The target is a DUF86 domain-containing protein from Agromyces.

Target sequence: MTDEPRPRFTARPRAERDDTERSRERLLDEVTRLRLRFERARRDGREAFADADSDAYDIGMLAVIHLADLVARQLPASVAAELPEVAREGLRATRNLAAHNYAALDNLRLWATVSTHAPALLDAIEAALQALSPES

Starting minibinder sequence: DRRRADRRDLRRVRRELRRDIRRVRRIIRRGGRLSEDELEKNRKKVADAAKRIKKKIKKFAKKAGAESRRFLRRAYDILDELQALLWDLTIA

The predicted pose of the binder on its target:
Amino acid sequence: MTDEPRPRFTARPRAERDDTERSRERLLDEVTRLRLRFERARRDGREAFADADSDAYDIGMLAVIHLADLVARQLPASVAAELPEVAREGLRATRNLAAHNYAALDNLRLWATVSTHAPALLDAIEAALQALSPES
Amino acid sequence: DRRRADRRDLRRVRRELRRDIRRVRRIIRRGGRLSEDELEKNRKKVADAAKRIKKKIKKFAKKAGAESRRFLRRAYDILDELQALLWDLTIA
Repeated sequence: MTDEPRPRFTARPRAERDDTERSRERLLDEVTRLRLRFERARRDGREAFADADSDAYDIGMLAVIHLADLVARQLPASVAAELPEVAREGLRATRNLAAHNYAALDNLRLWATVSTHAPALLDAIEAALQALSPES
Repeated sequence: DRRRADRRDLRRVRRELRRDIRRVRRIIRRGGRLSEDELEKNRKKVADAAKRIKKKIKKFAKKAGAESRRFLRRAYDILDELQALLWDLTIA
């Protein structure tokens, strides 16, 4: 008995989907690591964060810069598109200031970003990445 | 002369941006003492300033030149300050 010929349609490449699954798991791990950094940055309150010699400030701002890279370069386009425009623009702006005008970034005192908005964004990113799981 | 008109336009935009920067700095210095109503009012001012600066940048991007590149970098720095601050000032 002979099998029927298979259709010659070109569906989405299987290898591309497998790479997306590995990237998703790696991205979820990065989300967890960033969340811990934001928790550490806000732990001792606004005054400790805003101190000019603050370790908390350095941890928080570096975490925002890494979050900006995650959103701009690593997230699937469908996930990035779900995020609020104000957050995506704020992240890009923060990374740009860090690269080209760190003094201006330092003067902004982005406490609410580090303590509230970035953690909430990470929650949204995690939820969107988990929604892409085929095993769910 | 197109080059002269472009320089005048860039000088005018630079003056307007300096006023916007002073307003942003005033907002930053007051941020820790503002009520939620005052925060929202200042967030709207920052959003309006960012929109105006972005529009001016787009308008002059087609007038490329060495001075335009330096100005555009400085103008993007101002936009970056406003956009980072806009997210930070979000109440939700």

All structures and outcomes here are computed, not measured in an assay.

Is the interaction with the target likely to be reinforced by the binder substitutions R73Q and D77H?

Prediction: No, it is likely left about as it is. Both sit on binder helix 3, at the fringe of the interface. R73 only grazes target H100, and Q73 has no lasting contact. D77 brushes target L97 and N101, while H77 brushes L97 and H100. The starting design remains the template, the best design so far, on which each mutant is built.

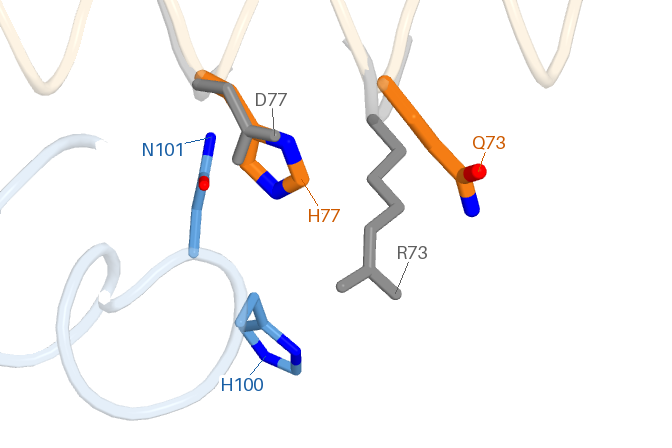
R73Q and D77H near target H100 and N101, with old side chains gray, new ones orange and target residues blue. These views use one predicted model apiece and draw its polar contacts as dashes; a bond that most other predictions lack is treated as absent in the text.

Could I28H with A84N boost binding?

Prediction: No, it likely reduces binding sharply. In the template, I28 on helix 1 rests against target L108, and A84 on helix 3 lies close to target G90, A93, T94, L97, L108 and L110. Larger, polar side chains may suit these mostly nonpolar surroundings poorly, but the mutant cannot be placed reliably on the target, and neither substitution can be singled out. Both are dropped.

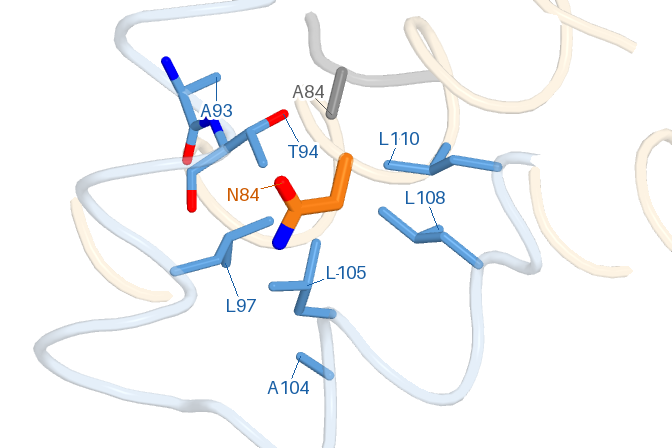
A84N, laid onto the template's pose, among target A93, T94, L97 and L108.

What is the effect of E81Q on binding?

Prediction: Positive. Like the glutamate it replaces on helix 3, Q81 lies against target L97 and A104. A neutral amide is plausibly easier to bury there than a charged carboxylate. Binder D77 also gains a hydrogen bond to target N101, and binder D88 one to the backbone of target W111. This mutant becomes the template.

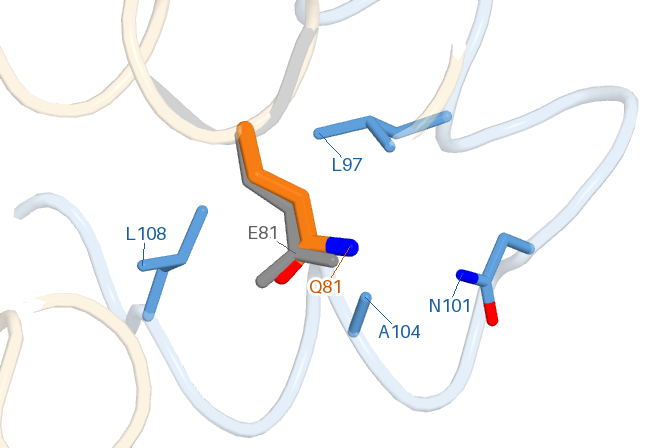
E81Q beside target L97, N101, A104 and L108.

How do Q83K and A84I affect recognition of the target?

Prediction: Recognition suffers. On helix 3, Q83 hydrogen-bonds to target E89 and R92, whereas K83 merely rests against E89 and A93. The bulkier I84 presses on target A93, T94 and R109, and the binder shifts. Despite some new contacts, the salt bridge from binder K54 to target E89 disappears, as does the packing of D80 on target N96 and Q81 on target L97. The template stays.

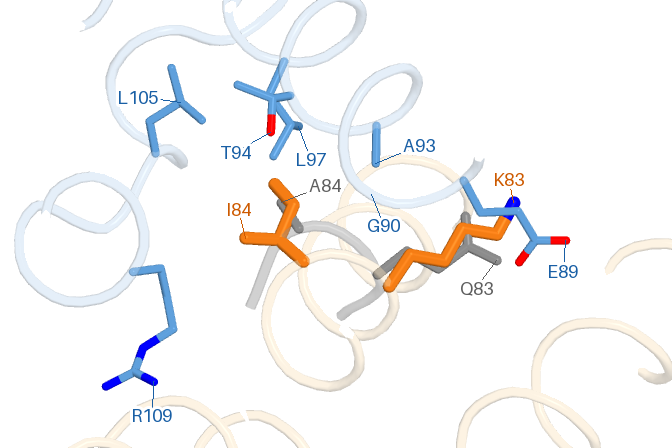
Q83K and A84I near target E89, A93, T94 and R109.

Is the interaction likely to be reinforced by A84I alone?

Prediction: No, it is likely undermined. I84 again meets target A93, T94 and R109, and the same K54, D80 and Q81 contacts vanish, so this substitution could account for the previous result by itself. Alanine's light contacts probably reflect a close fit with little room for a branched side chain. A84 is retained.

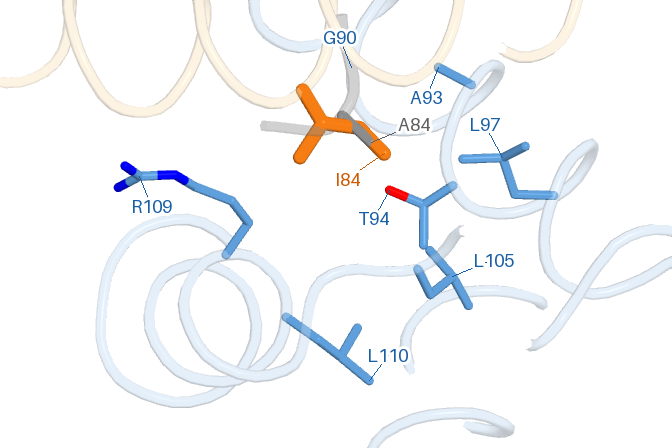
A84I facing target A93, T94 and R109.

Could A92D boost binding?

Prediction: No, it likely weakens binding greatly. A92 ends the binder's tail and just skims target T116 and H117. Aspartate adds a negative charge beside the chain's terminal carboxylate, which may be unfavorable, but the mutant yields no trustworthy arrangement in which to check this. The template is unchanged.

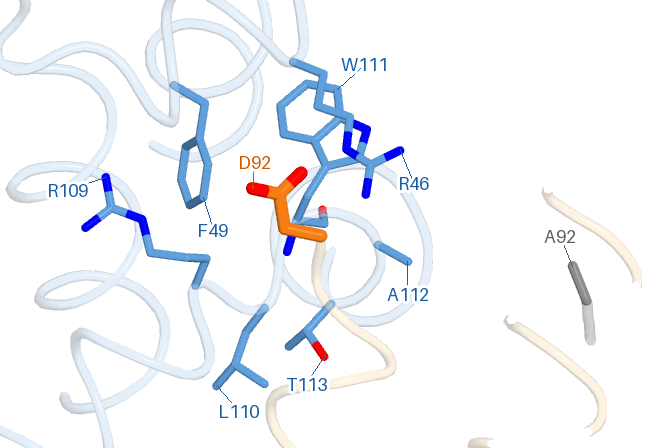
A92D, laid onto the template's pose, with target R46, W111, A112 and T113.

What is the effect of R29D with R73Q?

Prediction: Positive. R29 on helix 1 has no stable contact, while D29 forms a hydrogen bond to target N107 through its backbone. Binder I28 and R33 gain hydrogen bonds to N107 too. Position 73 stays clear of the target before and after. Reversing a charge in this arginine-rich stretch may help it settle against the target, though R29D is not tested alone. Both substitutions join the template.

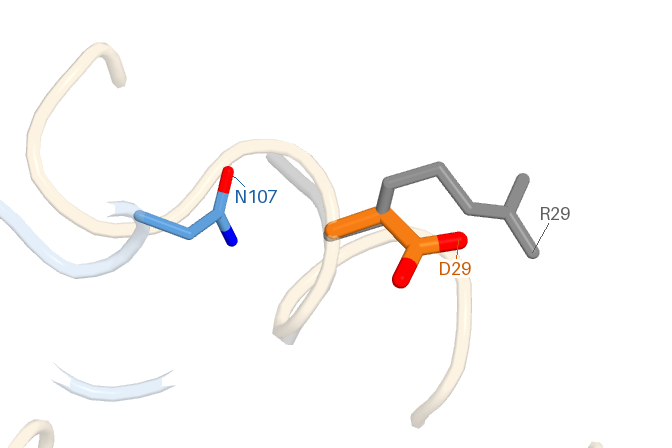
R29D next to target N107.

How do D80V and D88H affect recognition?

Prediction: Recognition suffers badly. Both aspartates are on helix 3. D80 hydrogen-bonds to target N96, which valine's side chain cannot do, although it still meets A93 and L97. D88 bonds to the backbone of target W111, A112 and T113 and to the T113 side chain. H88 loses that network, probably because a ring cannot mimic a compact carboxylate accepting several hydrogen bonds. Either loss could matter, and both aspartates stay.

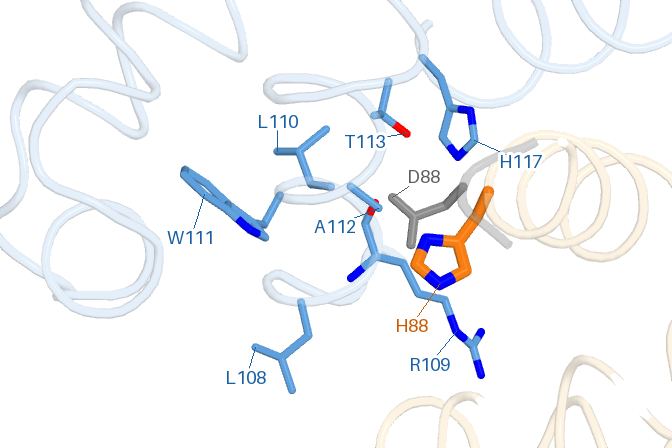
D88H beside target R109, W111, A112, T113 and H117.

Is the interaction likely to be reinforced by D80N with A84I?

Prediction: No, it is likely severely undermined. N80 keeps target A93 and L97 but loses N96, while I84 again pushes against A93, T94 and R109. The backbone bonds from binder I28 and D29 to target N107, and from binder G32 to target R46, also go. The drop exceeds that of A84I alone, hinting at a cost from D80N, though the templates differ. Neither is kept.

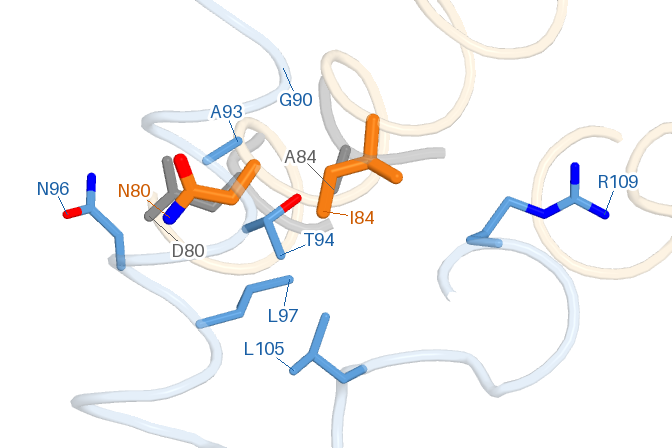
D80N and A84I near target A93, T94, N96 and R109.

Could S68N with Q83K boost binding?

Prediction: Yes, it likely does. Position 68, in a binder loop, stays off the target. K83 gives up glutamine's hydrogen bond to target R92 and only brushes E89, G90 and A93. Binder Q81 gains packing on target L108, and binder T90 on target H117, yet several bonds to target N107 are lost. These contacts do not clearly explain the gain or assign it to either substitution. The pair enters the template.

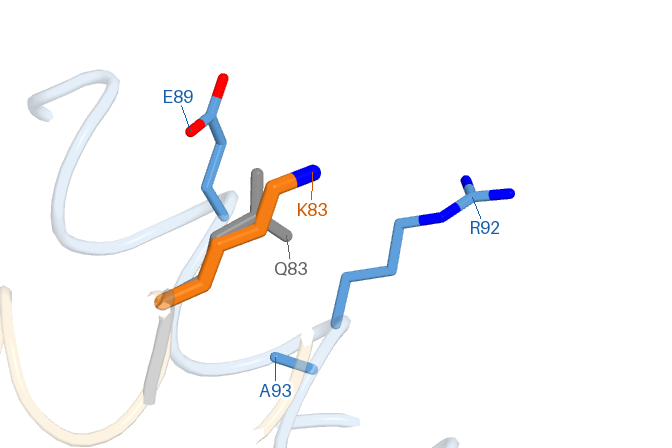
Q83K near target E89, R92 and A93.

What is the effect of Y76K with L86Y, in brief?

Prediction: Strongly negative. Both lie on helix 3. Position 76 has no persistent target contact, and Y86 rests on target V86 just as leucine does. Binder K83 gains a salt bridge to target E89, but the backbone bond between binder G32 and target L108 breaks. Leucine may suit the small nonpolar contact better, or Y76 may support the fold. The mutant is set aside.

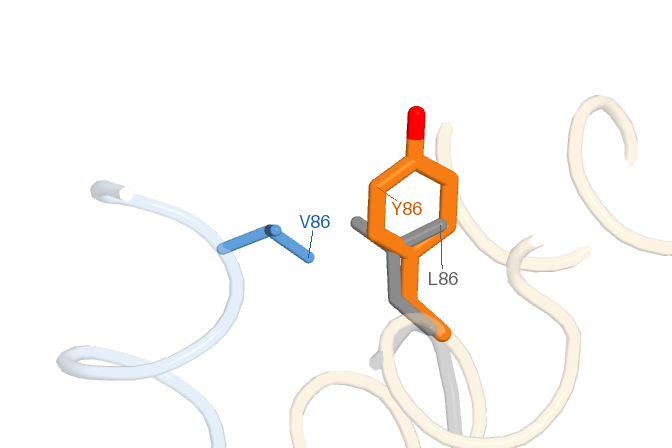
L86Y against target V86.

How do L34M and D80N affect recognition?

Prediction: Recognition suffers greatly. Loop residue 34 does not engage the target in either form. N80 again loses the hydrogen bond to target N96, suggesting that aspartate's charge matters as well as its shape. Binder G32 and Q81 also lose contacts with target L108. L34M may share the blame, and the template stands.

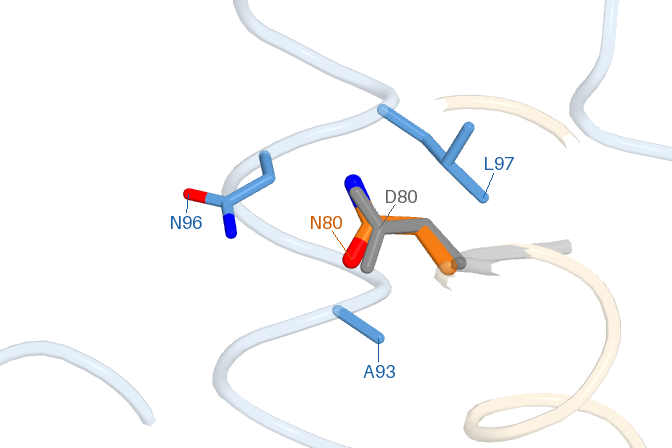
D80N beside target A93, N96 and L97.

Is the interaction likely to be reinforced by K83R with L86W?

Prediction: No, it is likely undermined. R83 forms a salt bridge with target E89, which lysine only brushes. W86 adds bulk but still reaches only target V86, and binder T90 loses its packing on target H117. The large ring may outweigh any benefit from the salt bridge, but the effects cannot be separated. Both are discarded.

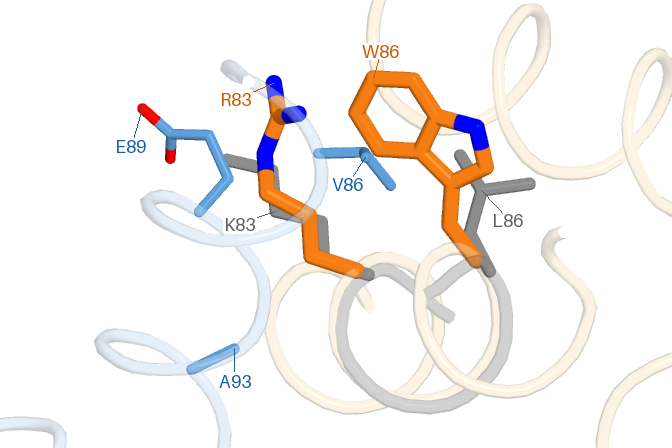
K83R and L86W facing target V86, E89 and A93.

Could D77G with W87Y boost binding?

Prediction: No, it likely reduces binding sharply. W87 on helix 3 nestles among target V86, A87, G90, L91, T113, H117, A118 and L121. The smaller Y87 no longer reaches A118 or L121 and loses the backbone bond to H117. G77 forfeits the hydrogen bond to target N101 and may loosen the helix. Both changes plausibly hurt, and neither is carried forward.

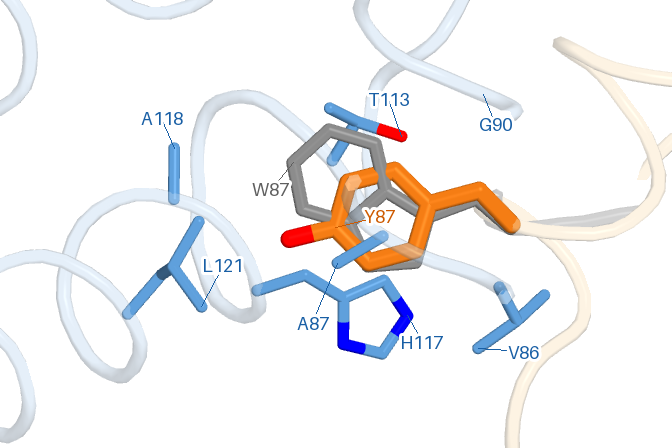
W87Y among target V86, G90, H117, A118 and L121.

What is the effect of I91M, in brief?

Prediction: Strongly negative. I91, in the tail, has no regular target contact, whereas M91 leans on target H117. Meanwhile binder G32 loses its bond to target R46, and packing is lost between D80 and target N96 and between Q81 and target L108. The new contact may come at the expense of the binder's overall seating. Isoleucine stays.

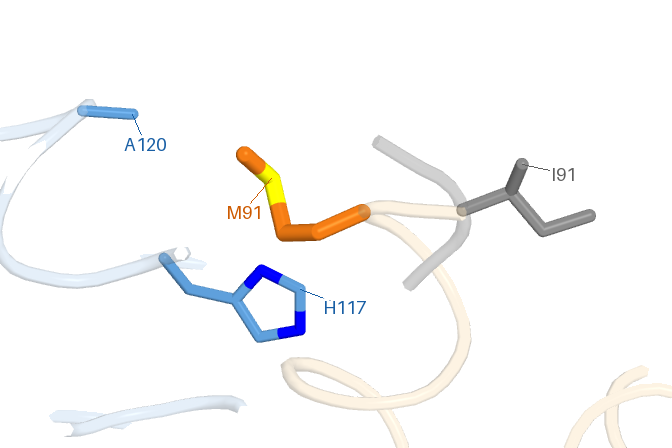
I91M near target H117 and A120.

How does F71V affect recognition?

Prediction: Recognition suffers badly. Neither side chain at this helix 3 position contacts the target, yet the bond from binder G32 to target L108 and the packing of binder T90 on target H117 disappear. The effect seems indirect, perhaps because phenylalanine supports the binder's fold. F71 is retained.

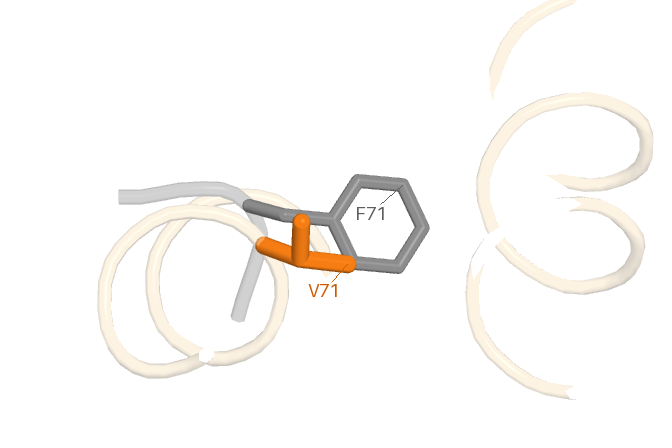
F71V, with no target residue close enough to be drawn.

The best design overall carries R29D, S68N, R73Q, E81Q and Q83K. It is predicted to bind far better than the start, with a confidently modelled interface.

Final sequence: DRRRADRRDLRRVRRELRRDIRRVRRIIDRGGRLSEDELEKNRKKVADAAKRIKKKIKKFAKKAGAENRRFLQRAYDILDQLKALLWDLTIA

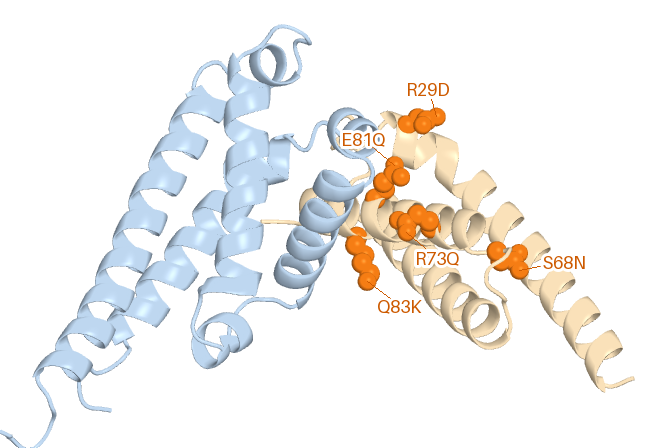
The final complex, with the target pale blue, the binder pale orange and side chains that differ from the start as orange spheres.

The predictions favor an interface carried by binder helix 3. They favor tryptophan at 87, reaching target A118 and L121, and aspartate at 88, bonding to target A112 and T113. Aspartates at 77 and 80 supply hydrogen bonds to target N101 and N96, although the evidence for all four positions comes from paired substitutions. Position 81 does better with neutral glutamine against target L97, A104 and L108, position 84 with a small alanine, and position 86 apparently with leucine on target V86. Binder G32 and R33 add a second foothold at target R46 and N107 to R109, and binder T90 holds target H117.

The predictions discourage bulk at 84, aromatic rings at 86, aspartate at 92, methionine at 91 and shrinking F71 to valine. They also caution against chasing one new contact, such as a salt bridge to target E89, while losing those that already seat the binder.